# Pairing a minibinder with the strand edge and helix of an Asp23/Gls24 protein

An exposed β-strand edge offers backbone hydrogen bonds to almost any partner strand, so a specific binder must also suit the side chains around it. On this Asp23/Gls24 family envelope stress response protein from Clostridia, the edge lay beside a helix that mixed hydrophobic, amide and acidic groups. All structures and effects described here are model predictions, untested by experiment.

Target sequence: MTEIKGSHFIADEVIAAIAINAAQEIDNITIVTGIAEGFVEKFGRKQTRGIRVEQDEEGLKLEMKIIVYYGINIPEICGKVQDIIIKQVENLTGLKVISIDINVSGINTQSAALDTES

Starting 89-residue minibinder: SPQFRFRREGGRRFLFMQSGDTALAAEIPSADELRVVPLDPIDDDAPERAAAAPPLTLDAVRRALGDLPPEPRRAFLRQVERAVEVARR

Folding the sequences together gives this model.
Amino acid sequence: MTEIKGSHFIADEVIAAIAINAAQEIDNITIVTGIAEGFVEKFGRKQTRGIRVEQDEEGLKLEMKIIVYYGINIPEICGKVQDIIIKQVENLTGLKVISIDINVSGINTQSAALDTES
Amino acid sequence: SPQFRFRREGGRRFLFMQSGDTALAAEIPSADELRVVPLDPIDDDAPERAAAAPPLTLDAVRRALGDLPPEPRRAFLRQVERAVEVARR
Repeated sequence: MTEIKGSHFIADEVIAAIAINAAQEIDNITIVTGIAEGFVEKFGRKQTRGIRVEQDEEGLKLEMKIIVYYGINIPEICGKVQDIIIKQVENLTGLKVISIDINVSGINTQSAALDTES
Repeated sequence: SPQFRFRREGGRRFLFMQSGDTALAAEIPSADELRVVPLDPIDDDAPERAAAAPPLTLDAVRRALGDLPPEPRRAFLRQVERAVEVARR
């Protein structure tokens, strides 16, 4: 309760939750979530809720994996994801996002089959 | 199938691709000039190498990549062209 109010430690899990929540506003993507086991979690490179968060003196380095629907303009959708994550993370935490990577790890082809049924 | 990664760092935009044995990185400027480098799977510090590459027009990049297998080349160039278009608005 008596912690210093003007300077806060913000846990990587909180930053990850903000980023994932922001990205969920973008249509036509699936955020890849999950925690990899093994040496990836030994030091420095922890994945939290499927997003990698690295925090240092200059700010945040973020990495998120997504799957996009077939036919989507991938650079456009990735730019939108980056924009909303940067905006929300910086607004809610006050920390600067110095880099953000969006990995497109797959393409979902199911949407073409749904055009005639729904 | 190609895997793409889009990095934004300090207002700079980068595109990375991995497709089988082919790996490429490009910085996507707001102008017509591109910096494209091949990647080594061991060396993943692509932004500094991309920044050091000579700037090329898109046509020059198309020519420089002519030695690559057609599918990874087409996939990379398609996303580069789209990324340039998005960056210009």

The binder's first strand paired with target residues I98 to V104, with binder F6 against target I74, P75, C78 and V104, and binder R5 and R7 forming salt bridges to target D101. The binder's third helix lay across target N73 to E76. Each mutation below was made in the binder and compared with the current lead.

## 1. R13Q

R13Q, in the second strand, was predicted to stabilize the complex. The arginine had made no steady target contact, whereas the glutamine just grazed target Q82. So marginal a contact hardly explains the gain, though a shorter, neutral amide may have suited the rim of the site. This mutant became the current lead.

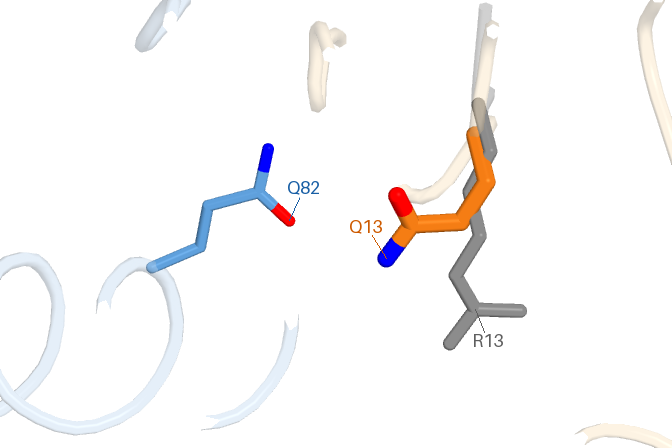
Binder R13Q near target Q82, with the old side chain in gray, the new one in orange and target residues in blue. Each close-up shows one of several predicted models, with close polar atoms joined by dashes; some don't hold up in repeat predictions, and the text doesn't count them.

## 2. Q79L

Q79L, in the third helix, was predicted to destabilize the complex severely. Leucine rested on target I74 and P75 as glutamine had, but binder R82 lost its packing against target N73. Hydrophobic neighbors were evidently not enough to favor leucine, whose branching may have disturbed the seating of the helix.

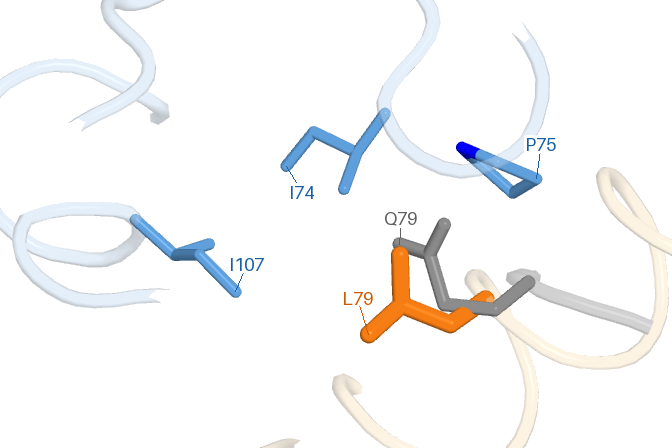
Binder Q79L with target I74, P75 and I107.

## 3. R89L

At the C-terminus, R89L brought a large predicted destabilization. The arginine had formed a salt bridge with target E76, which leucine cannot do. The mutant could not be placed reliably on the target, leaving its contacts uncertain.

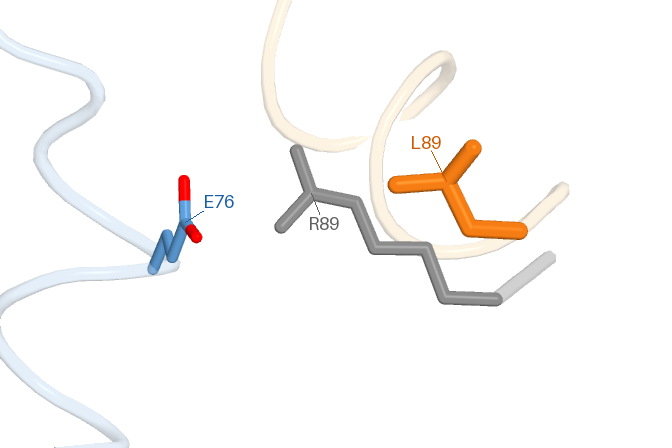
Binder R89L beside target E76.

## 4. R8L

R8L, in the pairing strand, was predicted to destabilize the complex greatly. Arginine had hydrogen-bonded to target Q82 and formed a salt bridge with D83. Leucine kept the packing on Q82 and the backbone bond to target I100, but lost both polar side-chain interactions, and the binder shifted. A purely hydrocarbon group probably suited this polar patch poorly.

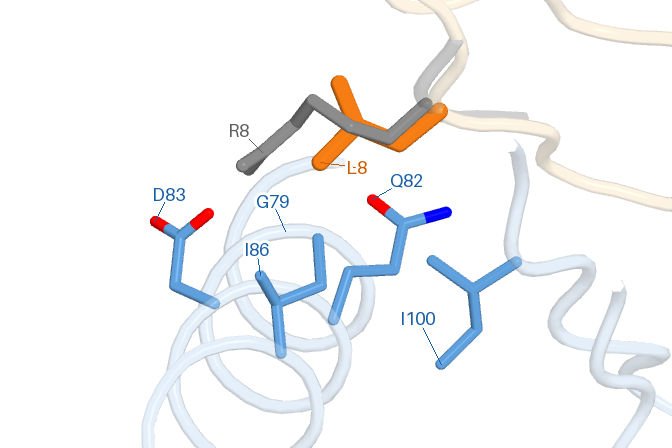
Binder R8L among target G79, Q82, D83, I86 and I100.

## 5. A83D

The third-helix mutation A83D was predicted to be strongly destabilizing. Alanine had sat against target P75, while aspartate found no steady contact. The binder moved, separating its Q79 from target I74 and its R82 from target N73 and P75. A carboxylate is costly to strip of water, and the proline ring offered it no compensating partner.

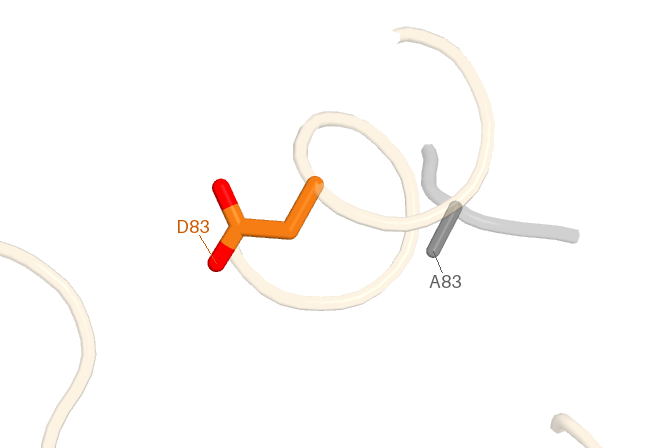
Binder A83D, with the old binder laid onto the new pose and no target residue close enough to be drawn.

## 6. R82N

One residue earlier in the helix, R82N was predicted to stabilize the complex. The arginine had hydrogen-bonded to the backbone of target I72. The asparagine gave up that bond, formed one through its own backbone to target N73, and kept the packing on N73 and P75. A compact, neutral residue may have let the helix settle more comfortably. The current lead now carried R13Q and R82N.

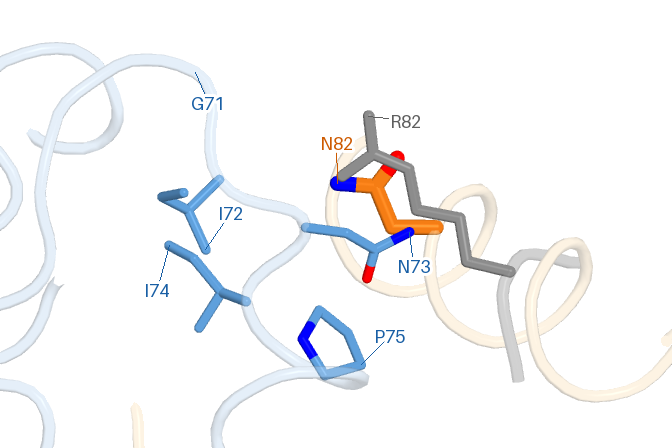
Binder R82N alongside target G71 to P75.

## 7. F4L

With F4L, early in the first strand, the complex was predicted to be less stable. Phenylalanine's only steady contact had been a backbone hydrogen bond to target V104. Leucine preserved it and added packing on target I74 and V104, so the contacts did not account for the loss.

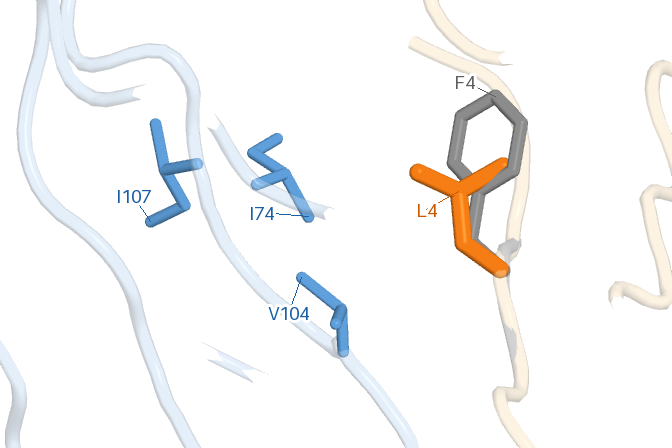
Binder F4L with target I74, V104 and I107.

## 8. R8E

The charge reversal R8E left predicted stability about unchanged. Glutamate kept the backbone bond to target I100 and leaned on I86, but traded the salt bridge for a like charge near target D83. Binder residue 8 also lost its contacts with target Q82, and binder Q13 lost the hydrogen bond it made there in the current lead. The salt bridge therefore seemed dispensable, and leucine's trouble more likely reflected its hydrophobicity or shape. The current lead kept R8.

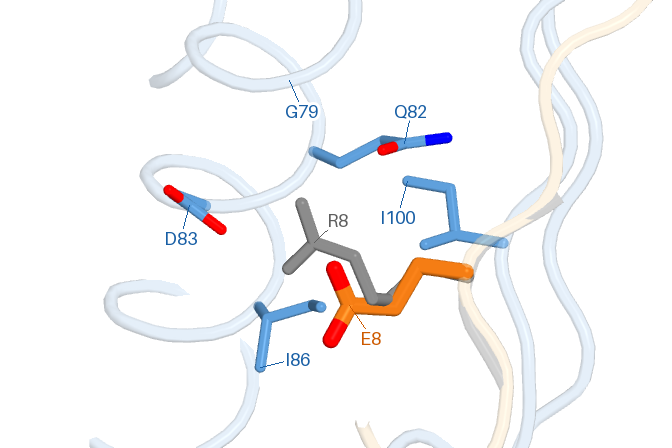
Binder R8E among target G79, Q82, D83, I86 and I100.

## 9. A83V

A83V was predicted to destabilize the complex sharply. Valine still touched target P75, but binder N82 lost its packing on target N73. Together with the aspartate result, this suggested little room for anything beyond a methyl group, and valine's β-branching is also unfavorable in helices.

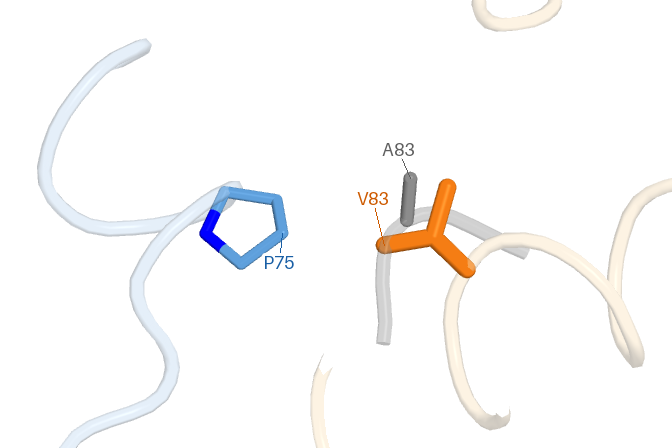
Binder A83V against target P75.

## 10. R8K

R8K made no appreciable difference to predicted stability. Lysine retained the salt bridge to target D83 and the backbone bond to I100, and lay against I86 in place of Q82 and I100. Arginine, glutamate and lysine all offer a flexible stem with a water-friendly tip, which may be what this position needed. The mutation was not carried forward.

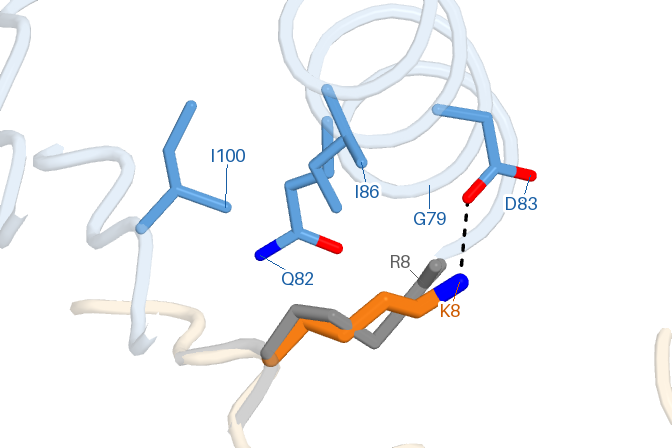
Binder R8K among target G79, Q82, D83, I86 and I100.

## 11. F4I

F4I was predicted to destabilize the complex. Isoleucine held the backbone bond to target V104 and, like leucine, gained packing on I74 and V104, while binder F6 lost its contact with V104. That loss may have contributed, but it cannot explain the similar result with leucine.

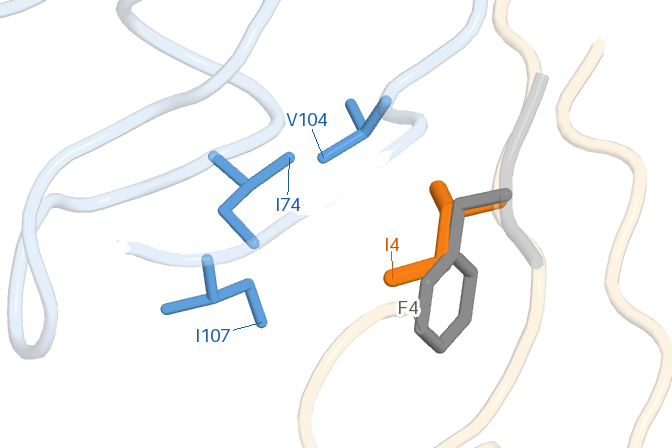
Binder F4I with target I74, V104 and I107.

## 12. R89K

For R89K, predicted stability was essentially that of the current lead. Lysine maintained the salt bridge with target E76. Set against the leucine result, this suggested that positive charge mattered more than the particular group carrying it. R89 stayed in place.

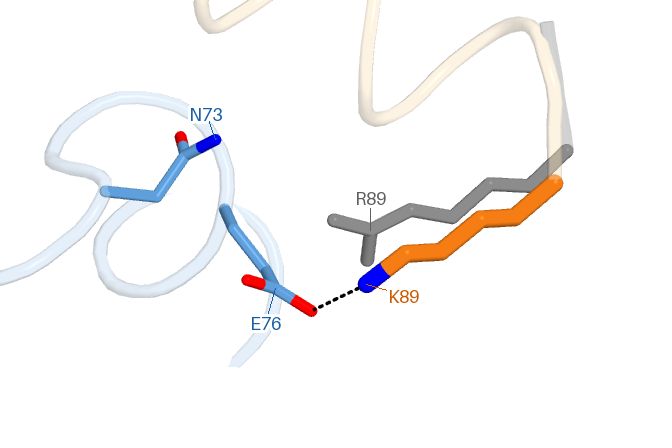
Binder R89K near target N73 and E76.

## 13. N82D

N82D was predicted to destabilize the complex heavily. Asparagine had nestled against target N73 and P75, whereas the mutant had no dependable binding pose. Since the two side chains are almost the same size, the likely cause was the negative charge or the loss of the amide's hydrogen-bond donor.

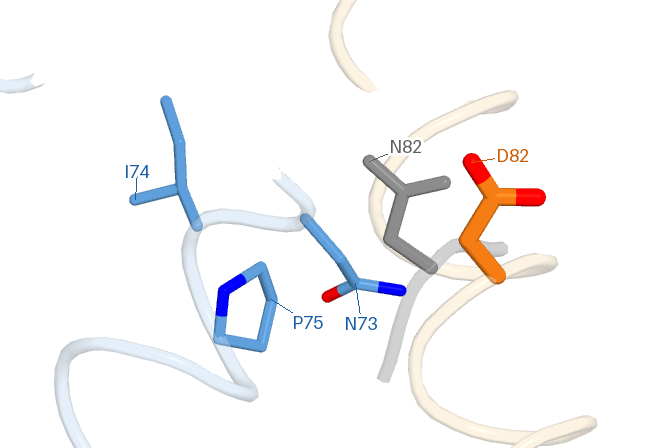
Binder N82D, laid onto the earlier design's pose, with target N73, I74 and P75.

## 14. R78N

R78N, also in the third helix, was predicted to be roughly neutral. Neither side chain made a lasting target contact, consistent with a position outside the working interface. The current lead was unchanged.

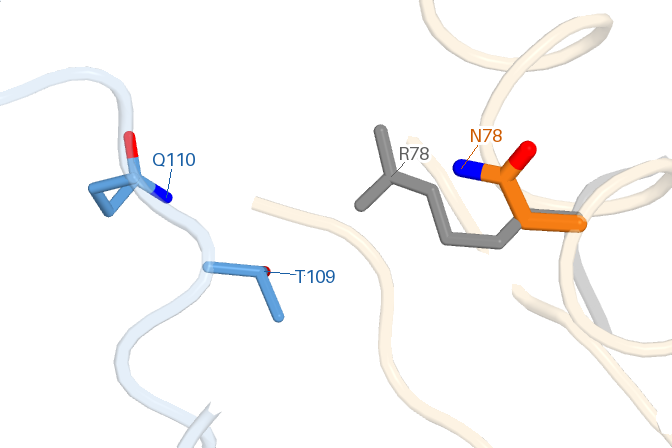
Binder R78N with target T109 and Q110.

## 15. F4M

A large destabilization was predicted for F4M. Methionine kept the backbone bond to target V104 and added packing on I74. All three aliphatic replacements had thus gained contacts yet fared worse. Perhaps the aromatic ring supported the binder's own fold, though the interface contacts could not establish this.

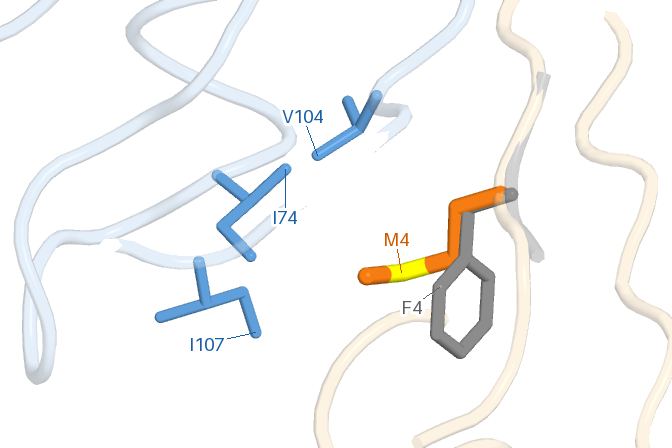
Binder F4M with target I74, V104 and I107.

## 16. N82F

N82F was predicted to leave the complex far less stable. Phenylalanine still lay on target N73 and P75, but the hydrogen bond to N73 disappeared. Elsewhere, binder Q79 gained a hydrogen bond to the backbone of target I74, and binder Q13 lost its bond to target Q82. A rigid, nonpolar ring probably fitted poorly where asparagine, and less favorably the flexible arginine, had been accommodated.

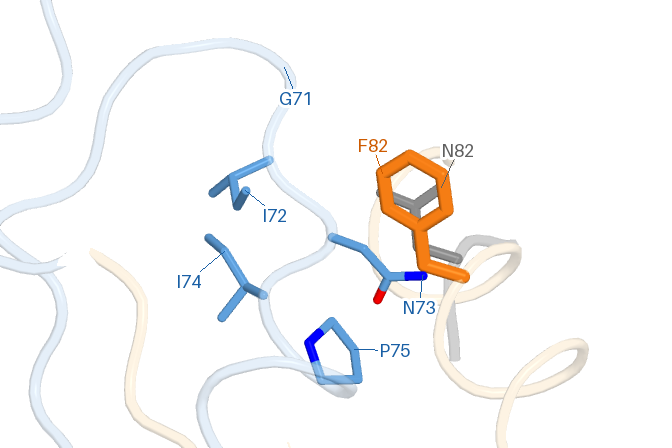
Binder N82F alongside target G71 to P75.

## 17. Q3L

Near the start of the first strand, Q3L was predicted to destabilize the complex greatly. Glutamine had only brushed target V104. Leucine formed a backbone hydrogen bond with it and packed along target S105, G106 and I107, while binder R5 gained a hydrogen bond to target N103. These added contacts left the poor outcome unexplained.

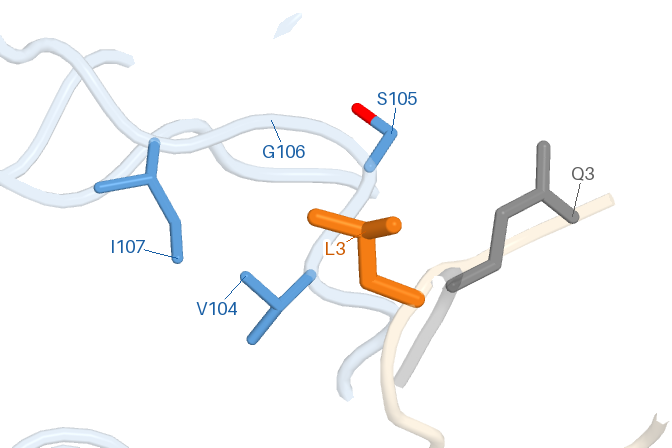
Binder Q3L along target V104 to I107.

## The best design

The best design carried R13Q and R82N. It was predicted to form a much more stable complex than the starting binder, with a confidently modelled interface.

Final sequence: SPQFRFRREGGRQFLFMQSGDTALAAEIPSADELRVVPLDPIDDDAPERAAAAPPLTLDAVRRALGDLPPEPRRAFLRQVENAVEVARR

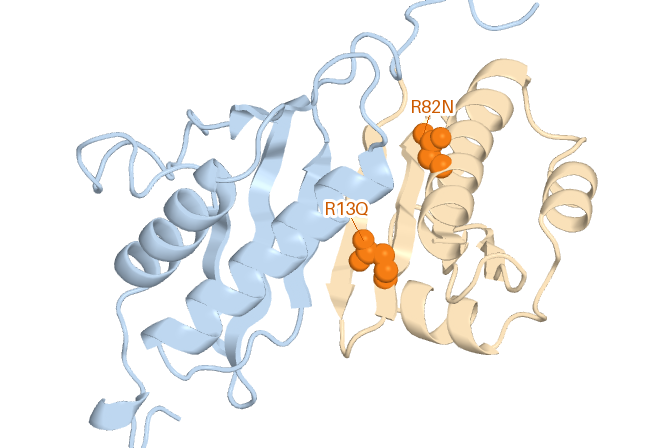
The whole final complex, with the target in pale blue, the binder in pale orange and the side chains that differ from the start as orange spheres.

## What this target wants from a binder

The predictions favored a strand paired through binder positions 4, 6 and 8 with the backbone of target V104, I102 and I100. Binder F6 covered the hydrophobic patch, and R5 and R7 met target D101, although none of these three was varied. Along this strand, the models preferred glutamine to leucine at 3, phenylalanine to aliphatic residues at 4, and a flexible side chain of either charge to leucine at 8. On the adjacent strand, Q13 could hydrogen-bond to target Q82.

Against target N73 to P75, the predictions favored glutamine at binder position 79, a small neutral amide at 82 and alanine at 83. The untested binder V86 rested on target E76, and either arginine or lysine at 89 supplied that glutamate's countercharge.

The changes to avoid, by these predictions, were an acid at binder 82 or 83, extra bulk at 83, and hydrophobic replacements for the polar residues at 3, 8, 79, 82 and 89. Additional contacts alone were a poor guide to predicted stability.